# Tuning a nanobody against a DUF488 family protein

The target is a DUF488 family protein from Roseimicrobium.

Target sequence: MIRTKSAAEKPSKQDGVRLYVTRFWPRGHGRDECDAWLPNLAPSEKLLRAFLSDKITWAAFSKEYKKEMTKGYGDEGEKNTHMRNSGQKHALKLLKLLAKGQTVTLICSCAPDEKHCHRHLLQALLED

Starting nanobody, numbered sequentially like the target: EVQLVESGGGLVQAGGSLRLSCVASGINIGEYRTAWYRQPPGNERDWVATIGNIYLAYADSVKGRFTVSRDNAKNTLYLQMNSLEPEDTATYYCWDYYHKIWGQGTLVTVSS

Here is the predicted structure of the unmutated complex.
């Protein structure tokens, strides 16, 4: 099962495996607050800047974020021009398998009620 | 290096007005979206208003009473609060969407 949470919310036993999917380590939070930090599952800096400066819509952001997460090695020949780092496609596959056996909670730094957050897009990608 | 500092909170009677300020340092307040949030005593932080280069939105509970603005020359985000109600009592925070940073908050208390 895939869940989403803000870093501003208290940890719970129901969170299961806790994964920070932030580009940078969240300020004011200790390493004991998550099981792993997966910054390659955050949006690229360019994409995030475009959205937050109002140059693109949430719909356009959502489309491009999904491309960043699903285009990897072998999908576009010998290189992937959308990746700032490698492994997003493989990380999604591993997280889908992990979520079959236990709860996985995706955590970002956005406010708890933020609807325009990649944690929700990533949840949808992992749930198919 | 990046800081957001709120000010202008205080005690005000119902029906009154207050103007909050959030001074940014280490960033340009006008470059990306910024927001006001509030945390009522004993509750979660609630979204109040967001302002960007084009984007502008308010929570339903504050529409028509609150106005968010910013002054790029002073690197400051503002919240003009009019027709205040006791339910507006909260600590008010500014939020930078890109840097993912909160200010420390300013307390607003609205008495009946």
């Amino acid at each position: 099962m895939i869940r989403t949470k803000s870093a501003a919310e208290k940890p719970s036993k129901q969170d299961g495996v806790r994964l920070y999917v932030t580009r940078f380590w969240p300020r004011g939070h200790g390493r004991d607050e998550c099981d792993a930090w997966l910054p390659n599952l955050a949006p690229s800096e360019k994409l995030l800047r475009a959205f937050l400066s109002d140059k693109i819509t949430w719909a356009a952001f959502s489309k491009e974020y999904k491309k960043e997460m699903t285009k990897g090695y072998g999908d576009e020949g010998e290189k992937n021009t959308h990746m700032r780092n490698s492994g997003q496609k493989h990380a999604l596959k591993l997280l889908k398998l992990l979520a079959k056996g236990q709860t996985v909670t995706l955590i970002c730094s956005c406010a708890p009620d933020e609807k325009h957050c990649h944690r929700h897009l990533l949840q949808a990608l992992l749930e198919d | 290096e990046v800081q957001l500092v709120e000010s202008g909170g205080g005690l005000v009677q119902a029906g009154g007005s207050l103007r909050l300020s959030c001074v940014a340092s280490g960033i340009n307040i006008g470059e990306y979206r910024t927001a006001w949030y509030r945390q009522p005593p004993g509750n979660e932080r609630d979204w109040v208003a967001t302002i960007g280069n084009i984007y502008l939105a308010y929570a339903d509970s504050v529409k028509g009473r609150f106005t968010v603005s910013r002054d790029n020359a002073k690197n400051t985000l503002y919240l003009q609060m009019n027709s205040l109600e006791p339910e507006d009592t909260a600590t008010y925070y500014c939020w930078d969407y890109y840097h993912k940073i909160w200010g420390q908050g300013t307390l607003v208390t609205v008495s009946s």

All structures and binding effects here are computed, not measured.

## Round 1: Tyr32Ile, Arg33Leu, Tyr98Asn

What happens when three large side chains in the binder's CDR1 and CDR3 loops shrink?

Result: The substitutions are predicted to diminish binding sharply, and the variant has no reliable docking position. In the starting design, all three residues touch target Leu52, Arg33 forms a salt bridge with target Asp54, and Tyr98 hydrogen-bonds to target Glu45 and Arg49. Losing so much together probably unseats the binder, so the start remains the running best.

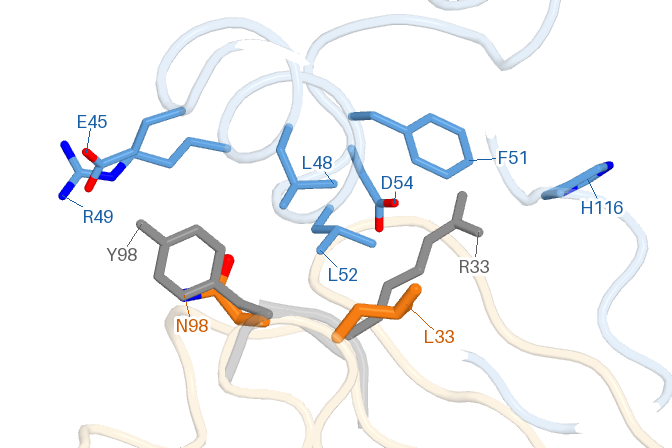
Arg33Leu and Tyr98Asn are overlaid on the earlier pose near target Arg49, Leu52 and Asp54, with old side chains gray, new ones orange and target residues blue. Here and below, any dashes link polar atoms that lie close in one sampled model; the text follows the consensus of the predictions, so the two can differ.

## Round 2: Ile54Asn, Lys100Glu

How does a polar residue in CDR2 combine with a charge reversal in CDR3?

Result: Predicted binding is essentially unchanged, and neither substitution is kept. Asn54 preserves the packing and backbone hydrogen bond to target Asp54, while Glu100 rests on target Ser109 as lysine did. Gains and losses elsewhere may cancel out.

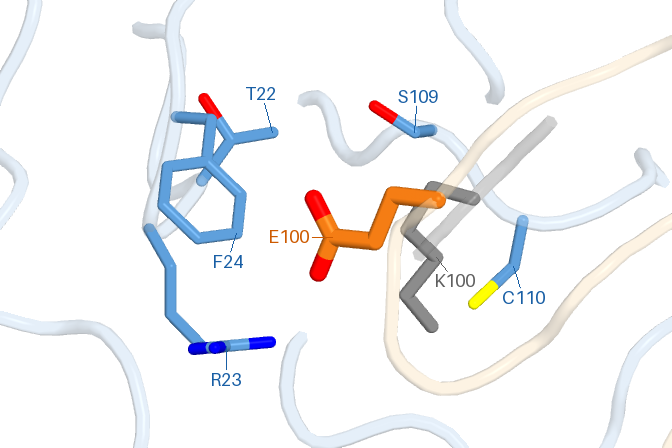
Lys100Glu appears with target Arg23, Phe24 and Ser109.

## Round 3: Tyr97Lys, Ile101Val

What follows from a new positive charge and a shorter hydrophobic side chain in CDR3?

Result: This pair is predicted to diminish binding greatly and is discarded. Tyr97 lay against target Leu52, and Ile101 only grazed target Arg27. The variant finds no dependable placement, so its contacts cannot reveal the cause.

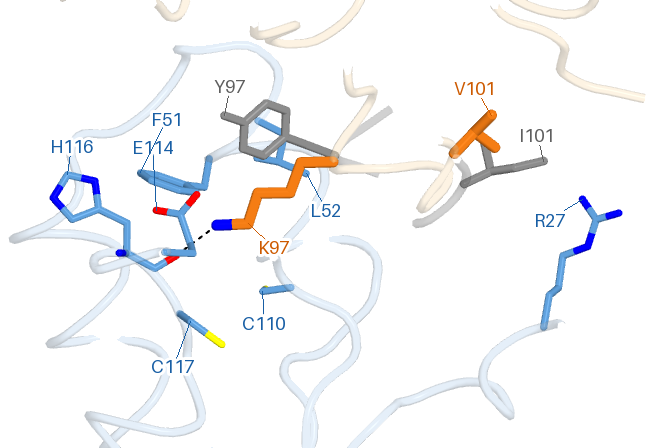
Tyr97Lys and Ile101Val are shown with target Arg27, Leu52 and Cys110.

## Round 4: Asn53Pro, Tyr97Lys, Lys100Glu

How do two earlier CDR3 substitutions behave alongside a proline in CDR2?

Result: The trio is predicted to boost binding and becomes the running best. Pro53 replaces hydrogen bonds with packing against target Ser53 and Asp54. Lys97, whose long hydrocarbon stem suits nonpolar neighbors, touches target Leu52 and Cys110. Glu100 moves from target Ser109 to Thr22, Arg23 and Phe24, hydrogen-bonding to the backbone of the last two. Neither CDR3 substitution brought a gain in its earlier pairing, so the benefit seems to depend on the combination.

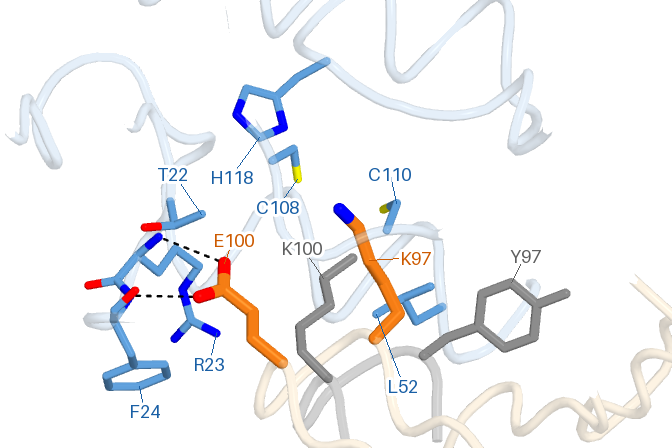
Lys100Glu and Tyr97Lys are drawn with target Thr22, Arg23, Phe24, Leu52 and Cys110.

## Round 5: Pro53Ile, Trp95His

What if CDR2 takes a branched side chain and CDR3 a smaller ring?

Result: The change is predicted to diminish binding substantially and is dropped. Trp95 covered target Ser109 and Cys110, whereas histidine only brushes Ser109. Ile53 still touches target Ser53 but trades packing on target Asp54 for a backbone hydrogen bond. Losing the broad tryptophan surface is a plausible cause, though proline's rigidity goes too.

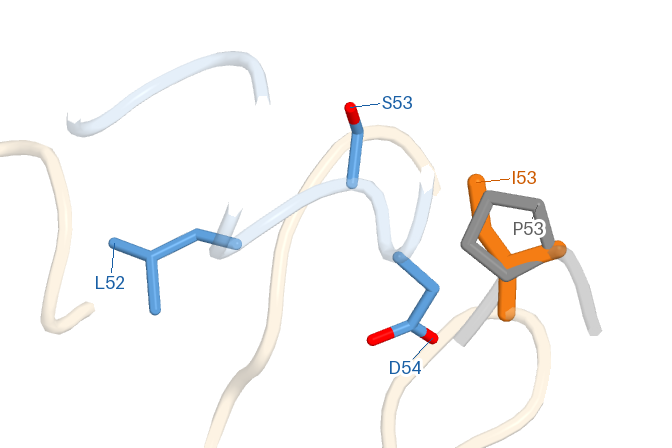
Pro53Ile sits beside target Leu52, Ser53 and Asp54.

## Round 6: Tyr55Met, Tyr98Trp

What comes of replacing one tyrosine in CDR2 and another in CDR3?

Result: Modelled binding holds steady, so the running best stands. Met55 keeps the hydrogen bond to target Asp54, which uses the binder's backbone. Trp98 packs much as tyrosine did but loses hydrogen bonds to target Glu45 and Arg49, suggesting that those bonds are dispensable.

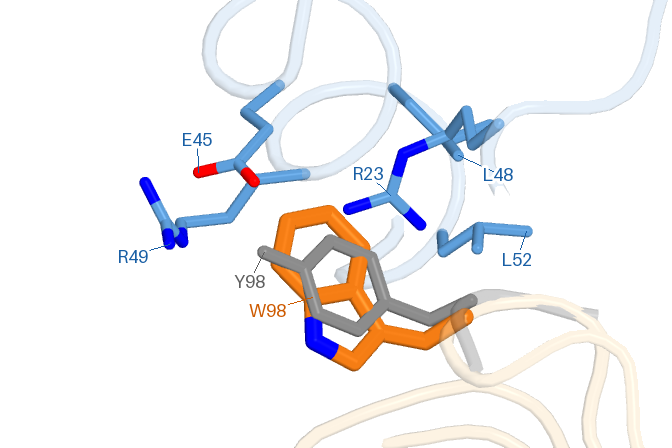
Tyr98Trp is shown with target Arg23, Glu45, Leu48, Arg49 and Leu52.

## Round 7: Ile29Leu, Tyr98Leu

How does leucine fare at one position in CDR1 and one in CDR3?

Result: Together, the leucines are predicted to boost binding, and both join the running best. Leu98 gives up tyrosine's side-chain hydrogen bonds but still packs against the target's helical Leu48, Arg49 and Leu52 and keeps a backbone hydrogen bond to target Arg23. A compact hydrophobic group plausibly suits this leucine-rich patch. Position 29 has no lasting target contact before or after, but could contribute through loop shape.

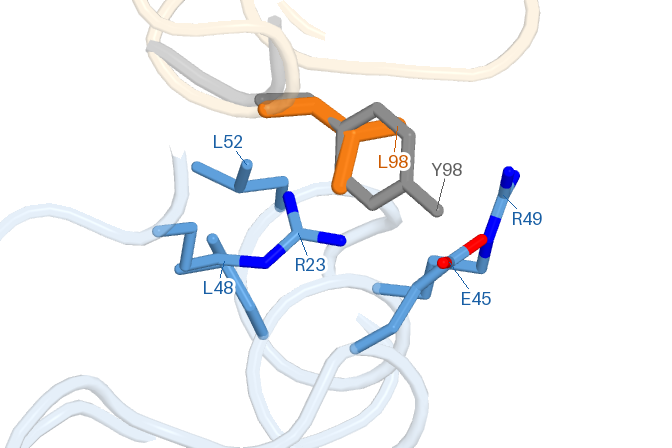
Tyr98Leu is drawn among target Glu45, Leu48, Arg49 and Leu52.

## Round 8: Tyr32Val, Pro53Arg

What does a smaller CDR1 residue do alongside a positive charge in CDR2?

Result: The pair is predicted to leave binding about level and is not adopted. Val32 loses tyrosine's contacts with target Arg49 and Ser53 but holds on to Leu52. Arg53 exchanges proline's packing for hydrogen bonds with target Ser53 and Asp54, which may compensate.

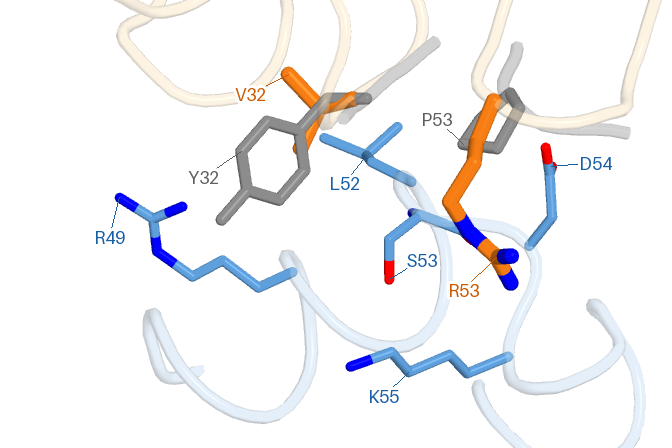
Tyr32Val and Pro53Arg appear with target Arg49, Leu52, Ser53 and Asp54.

## Round 9: Ala57Pro, Ile101Leu

What is the effect of a proline in CDR2 and a shifted side-chain branch in CDR3?

Result: These substitutions are predicted to boost binding, and both enter the running best. Position 57 has no persistent target contact in either form, and Leu101 leans on target Arg27 as isoleucine did, so direct contacts do not explain the gain. Elsewhere, binder Glu31 gains a backbone hydrogen bond to target Ser53, and binder Glu44 no longer sits near the like-charged target Glu9. The binder may simply settle more comfortably.

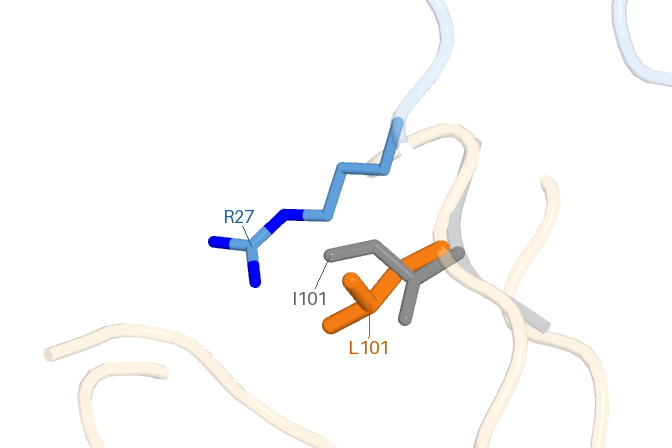
Ile101Leu is shown next to target Arg27.

## Round 10: Pro53Tyr, Leu98Tyr

What if tyrosine enters CDR2 and returns to position 98 in CDR3?

Result: The tyrosines are predicted to diminish binding severely and are rejected; no convincing complex emerges. Earlier designs docked with Tyr98, so suspicion falls on the bulky ring at position 53, where proline nestled against target Ser53 and Asp54. The pairing prevents a firm attribution.

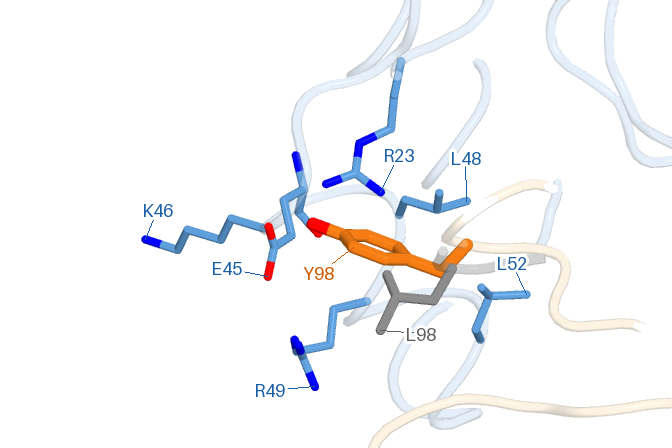
Leu98Tyr is superimposed on the earlier pose by target Glu45, Leu48, Arg49 and Leu52.

## Round 11: Arg33His, Tyr55Thr

How do shorter polar side chains perform in CDR1 and CDR2?

Result: Little changes in predicted binding, and the running best stays. His33 loses contact with target Phe51 and replaces the salt bridge to target Asp54 with a hydrogen bond, while keeping the backbone pairing with target Leu52. Thr55 adds packing and another hydrogen bond to that aspartate. Neutral donors can apparently stand in for the charge.

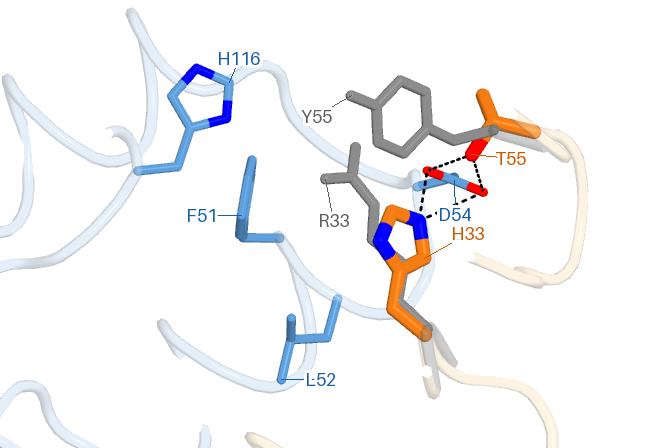
Arg33His and Tyr55Thr are drawn with target Phe51, Leu52 and Asp54.

## Round 12: Lys97Gln, Leu98Lys

What happens when CDR3's positive charge moves along by one residue?

Result: The shift is predicted to diminish binding heavily, gives no trustworthy pose and is set aside. Lys97 and Leu98 both packed on target Leu48 and Leu52. Lys98 would bring a charge to this hydrophobic patch, near the like-charged target Arg49, and the shorter Gln97 may not reach target Cys110.

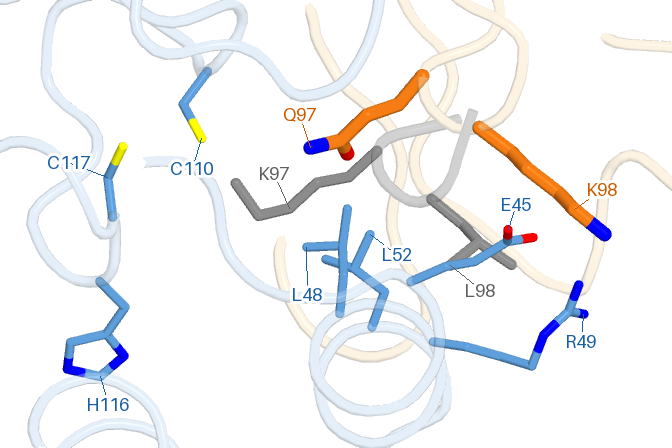
Leu98Lys and Lys97Gln appear with target Leu48, Arg49, Leu52 and Cys110.

## Round 13: Tyr32Trp, Leu101Phe

What do larger side chains, both aromatic, bring to CDR1 and CDR3?

Result: They are predicted to diminish binding, and neither is retained. Trp32 touches target Leu52 and Phe101 touches target Arg27, just as their predecessors did. The extra bulk finds no new partners, but the contacts leave the decline unexplained.

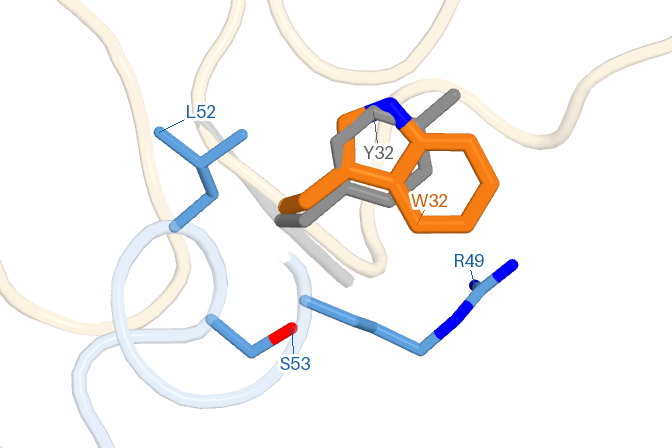
Tyr32Trp is shown beside target Arg49, Leu52 and Ser53.

## Round 14: Arg33Lys, Gly52Gln, Ile54Leu

How do two conservative swaps in CDR1 and CDR2 combine with replacing a CDR2 glycine?

Result: The set is predicted to diminish binding by a wide margin and goes no further. Lys33 forms its salt bridge with target Glu114 instead of Asp54. Gln52 gains a hydrogen bond to target Asp54, but Leu54 scarcely reaches that residue, and binder positions 54 and 55 both lose their backbone bonds to it. The grip on the aspartate seems to unravel, perhaps because glycine allowed a particular loop shape.

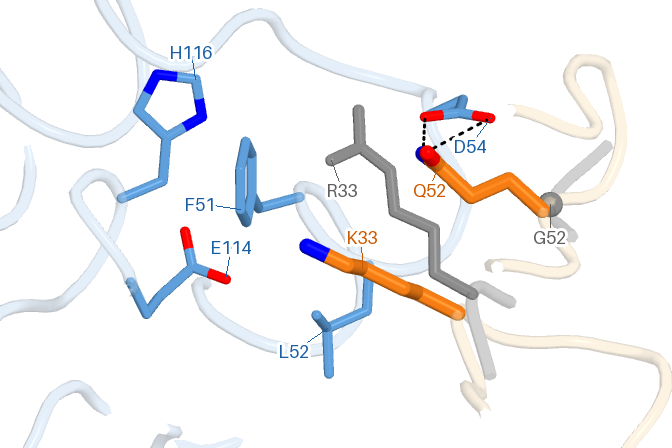
Arg33Lys and Gly52Gln are drawn with target Leu52, Asp54 and Glu114.

## Round 15: Tyr55Arg, Leu101Asp

What follows from adding a positive charge to CDR2 and a negative one to CDR3?

Result: The new charges are predicted to diminish binding markedly and are left out. Asp101 replaces leucine's packing on target Arg27 with a salt bridge. However, Arg55 has no stable target contact, binder Ile54 loses its backbone bond to target Asp54, and binder Glu100 loses its bond to target Phe24. An exposed salt bridge, competing with water, probably cannot repay those losses.

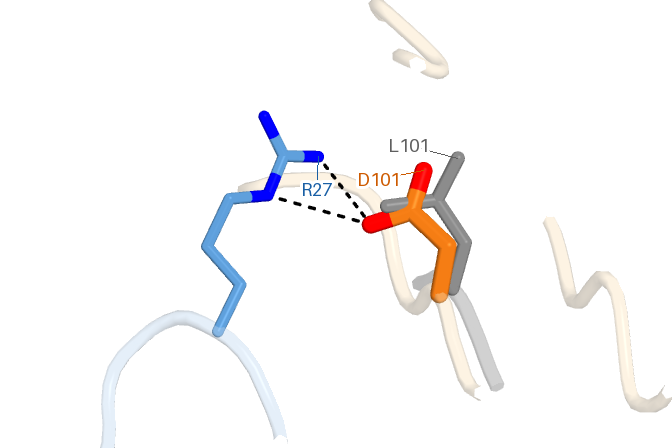
Leu101Asp appears beside target Arg27.

## Round 16: Glu31Leu, Leu98Ala, Glu100Phe

What if glutamates in CDR1 and CDR3 turn hydrophobic while position 98 shrinks?

Result: This combination is predicted to diminish binding steeply, yields no settled complex and is not kept. Alanine would cover little of target Leu48 and Leu52, and a phenylalanine side chain cannot make glutamate's hydrogen bonds to the backbone of target Arg23 and Phe24. Glu31 bonded to target Ser53 through its backbone, so its replacement is harder to judge.

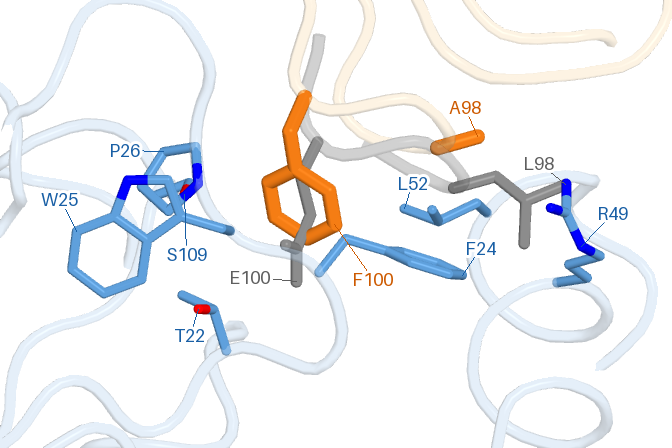
Glu100Phe and Leu98Ala are shown with target Thr22, Phe24, Arg49 and Leu52.

## Round 17: Arg33Leu, Lys97Thr

How does the binder respond to losing a positive charge from both CDR1 and CDR3?

Result: The variant is predicted to diminish binding drastically, and the running best is unchanged. No credible pose is found, as in the earlier round with Leu33. Leucine's side chain cannot bond to target Asp54, and threonine is probably too short to span target Leu48, Leu52 and Cys110 as Lys97 does.

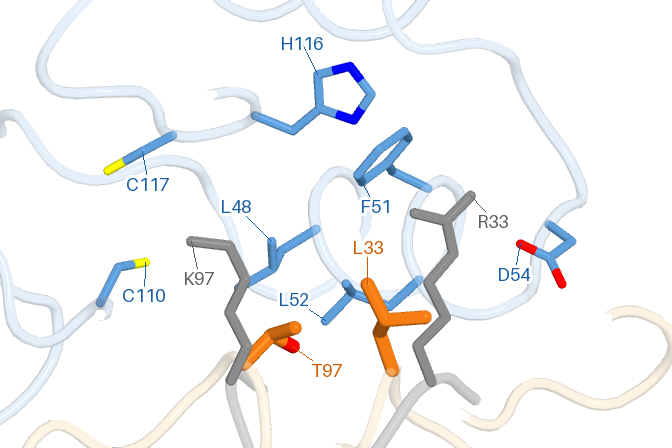
Lys97Thr and Arg33Leu are overlaid on the earlier pose near target Leu52, Asp54 and Cys110.

## Round 18: Pro53Lys, Leu98Gln

What do flexible polar side chains do at these CDR2 and CDR3 positions?

Result: They are predicted to diminish binding strongly and are discarded, with the binder's placement unresolved. Position 53, beside target Ser53 and Asp54, tolerated arginine earlier. That points toward Gln98, whose amide would replace leucine's hydrophobic contact with target Leu48 and Leu52, though neither substitution is tested alone.

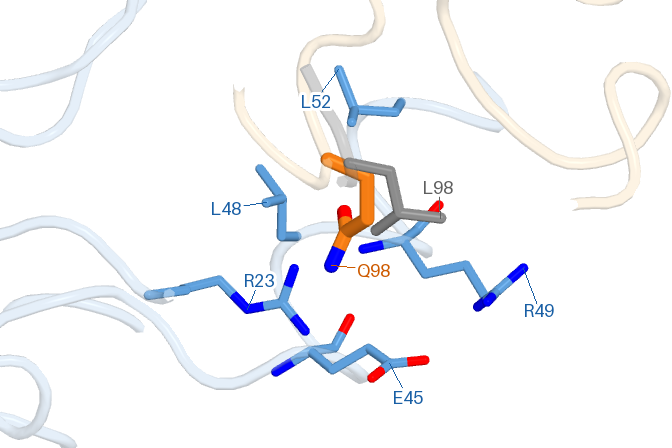
Leu98Gln is superimposed on the earlier pose near target Leu48, Arg49 and Leu52.

## What this target wants from a binder

The best design overall comes from round 9 and carries Ile29Leu, Asn53Pro, Ala57Pro, Tyr97Lys, Tyr98Leu, Lys100Glu and Ile101Leu. It is predicted to bind far better than the start, with a confidently modelled interface.

Final sequence: EVQLVESGGGLVQAGGSLRLSCVASGINLGEYRTAWYRQPPGNERDWVATIGPIYLPYADSVKGRFTVSRDNAKNTLYLQMNSLEPEDTATYYCWDKLHELWGQGTLVTVSS

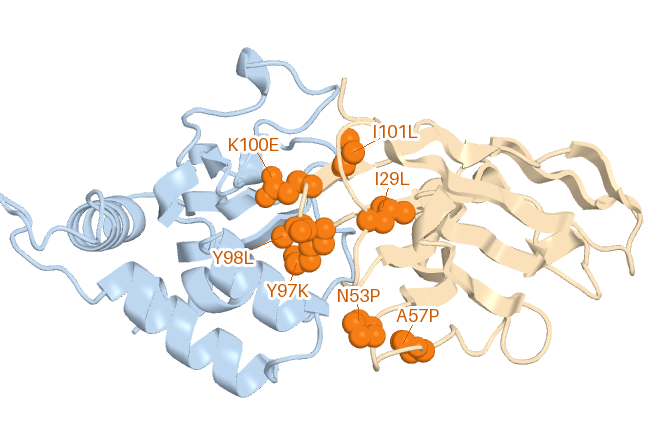
The final complex shows the target in pale blue, the binder in pale orange and the side chains that differ from the start as orange spheres.

Every round combines substitutions, so preferences at single positions remain inferences. The predictions favor covering the target's helical Leu48 and Leu52 with a long side chain at binder position 97 and a sizeable hydrophobic one at 98. Lysine and leucine serve best, and aromatic residues at 98 can also fit.

Around target Asp54, they favor a hydrogen-bond donor at binder position 33, either arginine or histidine paired with Thr55. They also favor a CDR2 with Gly52 and Pro53 that keeps the backbones of positions 54 and 55 bonded to the aspartate.

On the target's loops, the favored arrangement has binder Glu100 bonded to the backbone of Arg23 and Phe24, binder Trp95 across Ser109 and Cys110, and binder Leu101 against Arg27.

The predictions argue against alanine, amides or lysine at binder position 98, leucine at 33, and added bulk at 32 and 101 together. They also discourage gaining a salt bridge at the expense of existing backbone hydrogen bonds.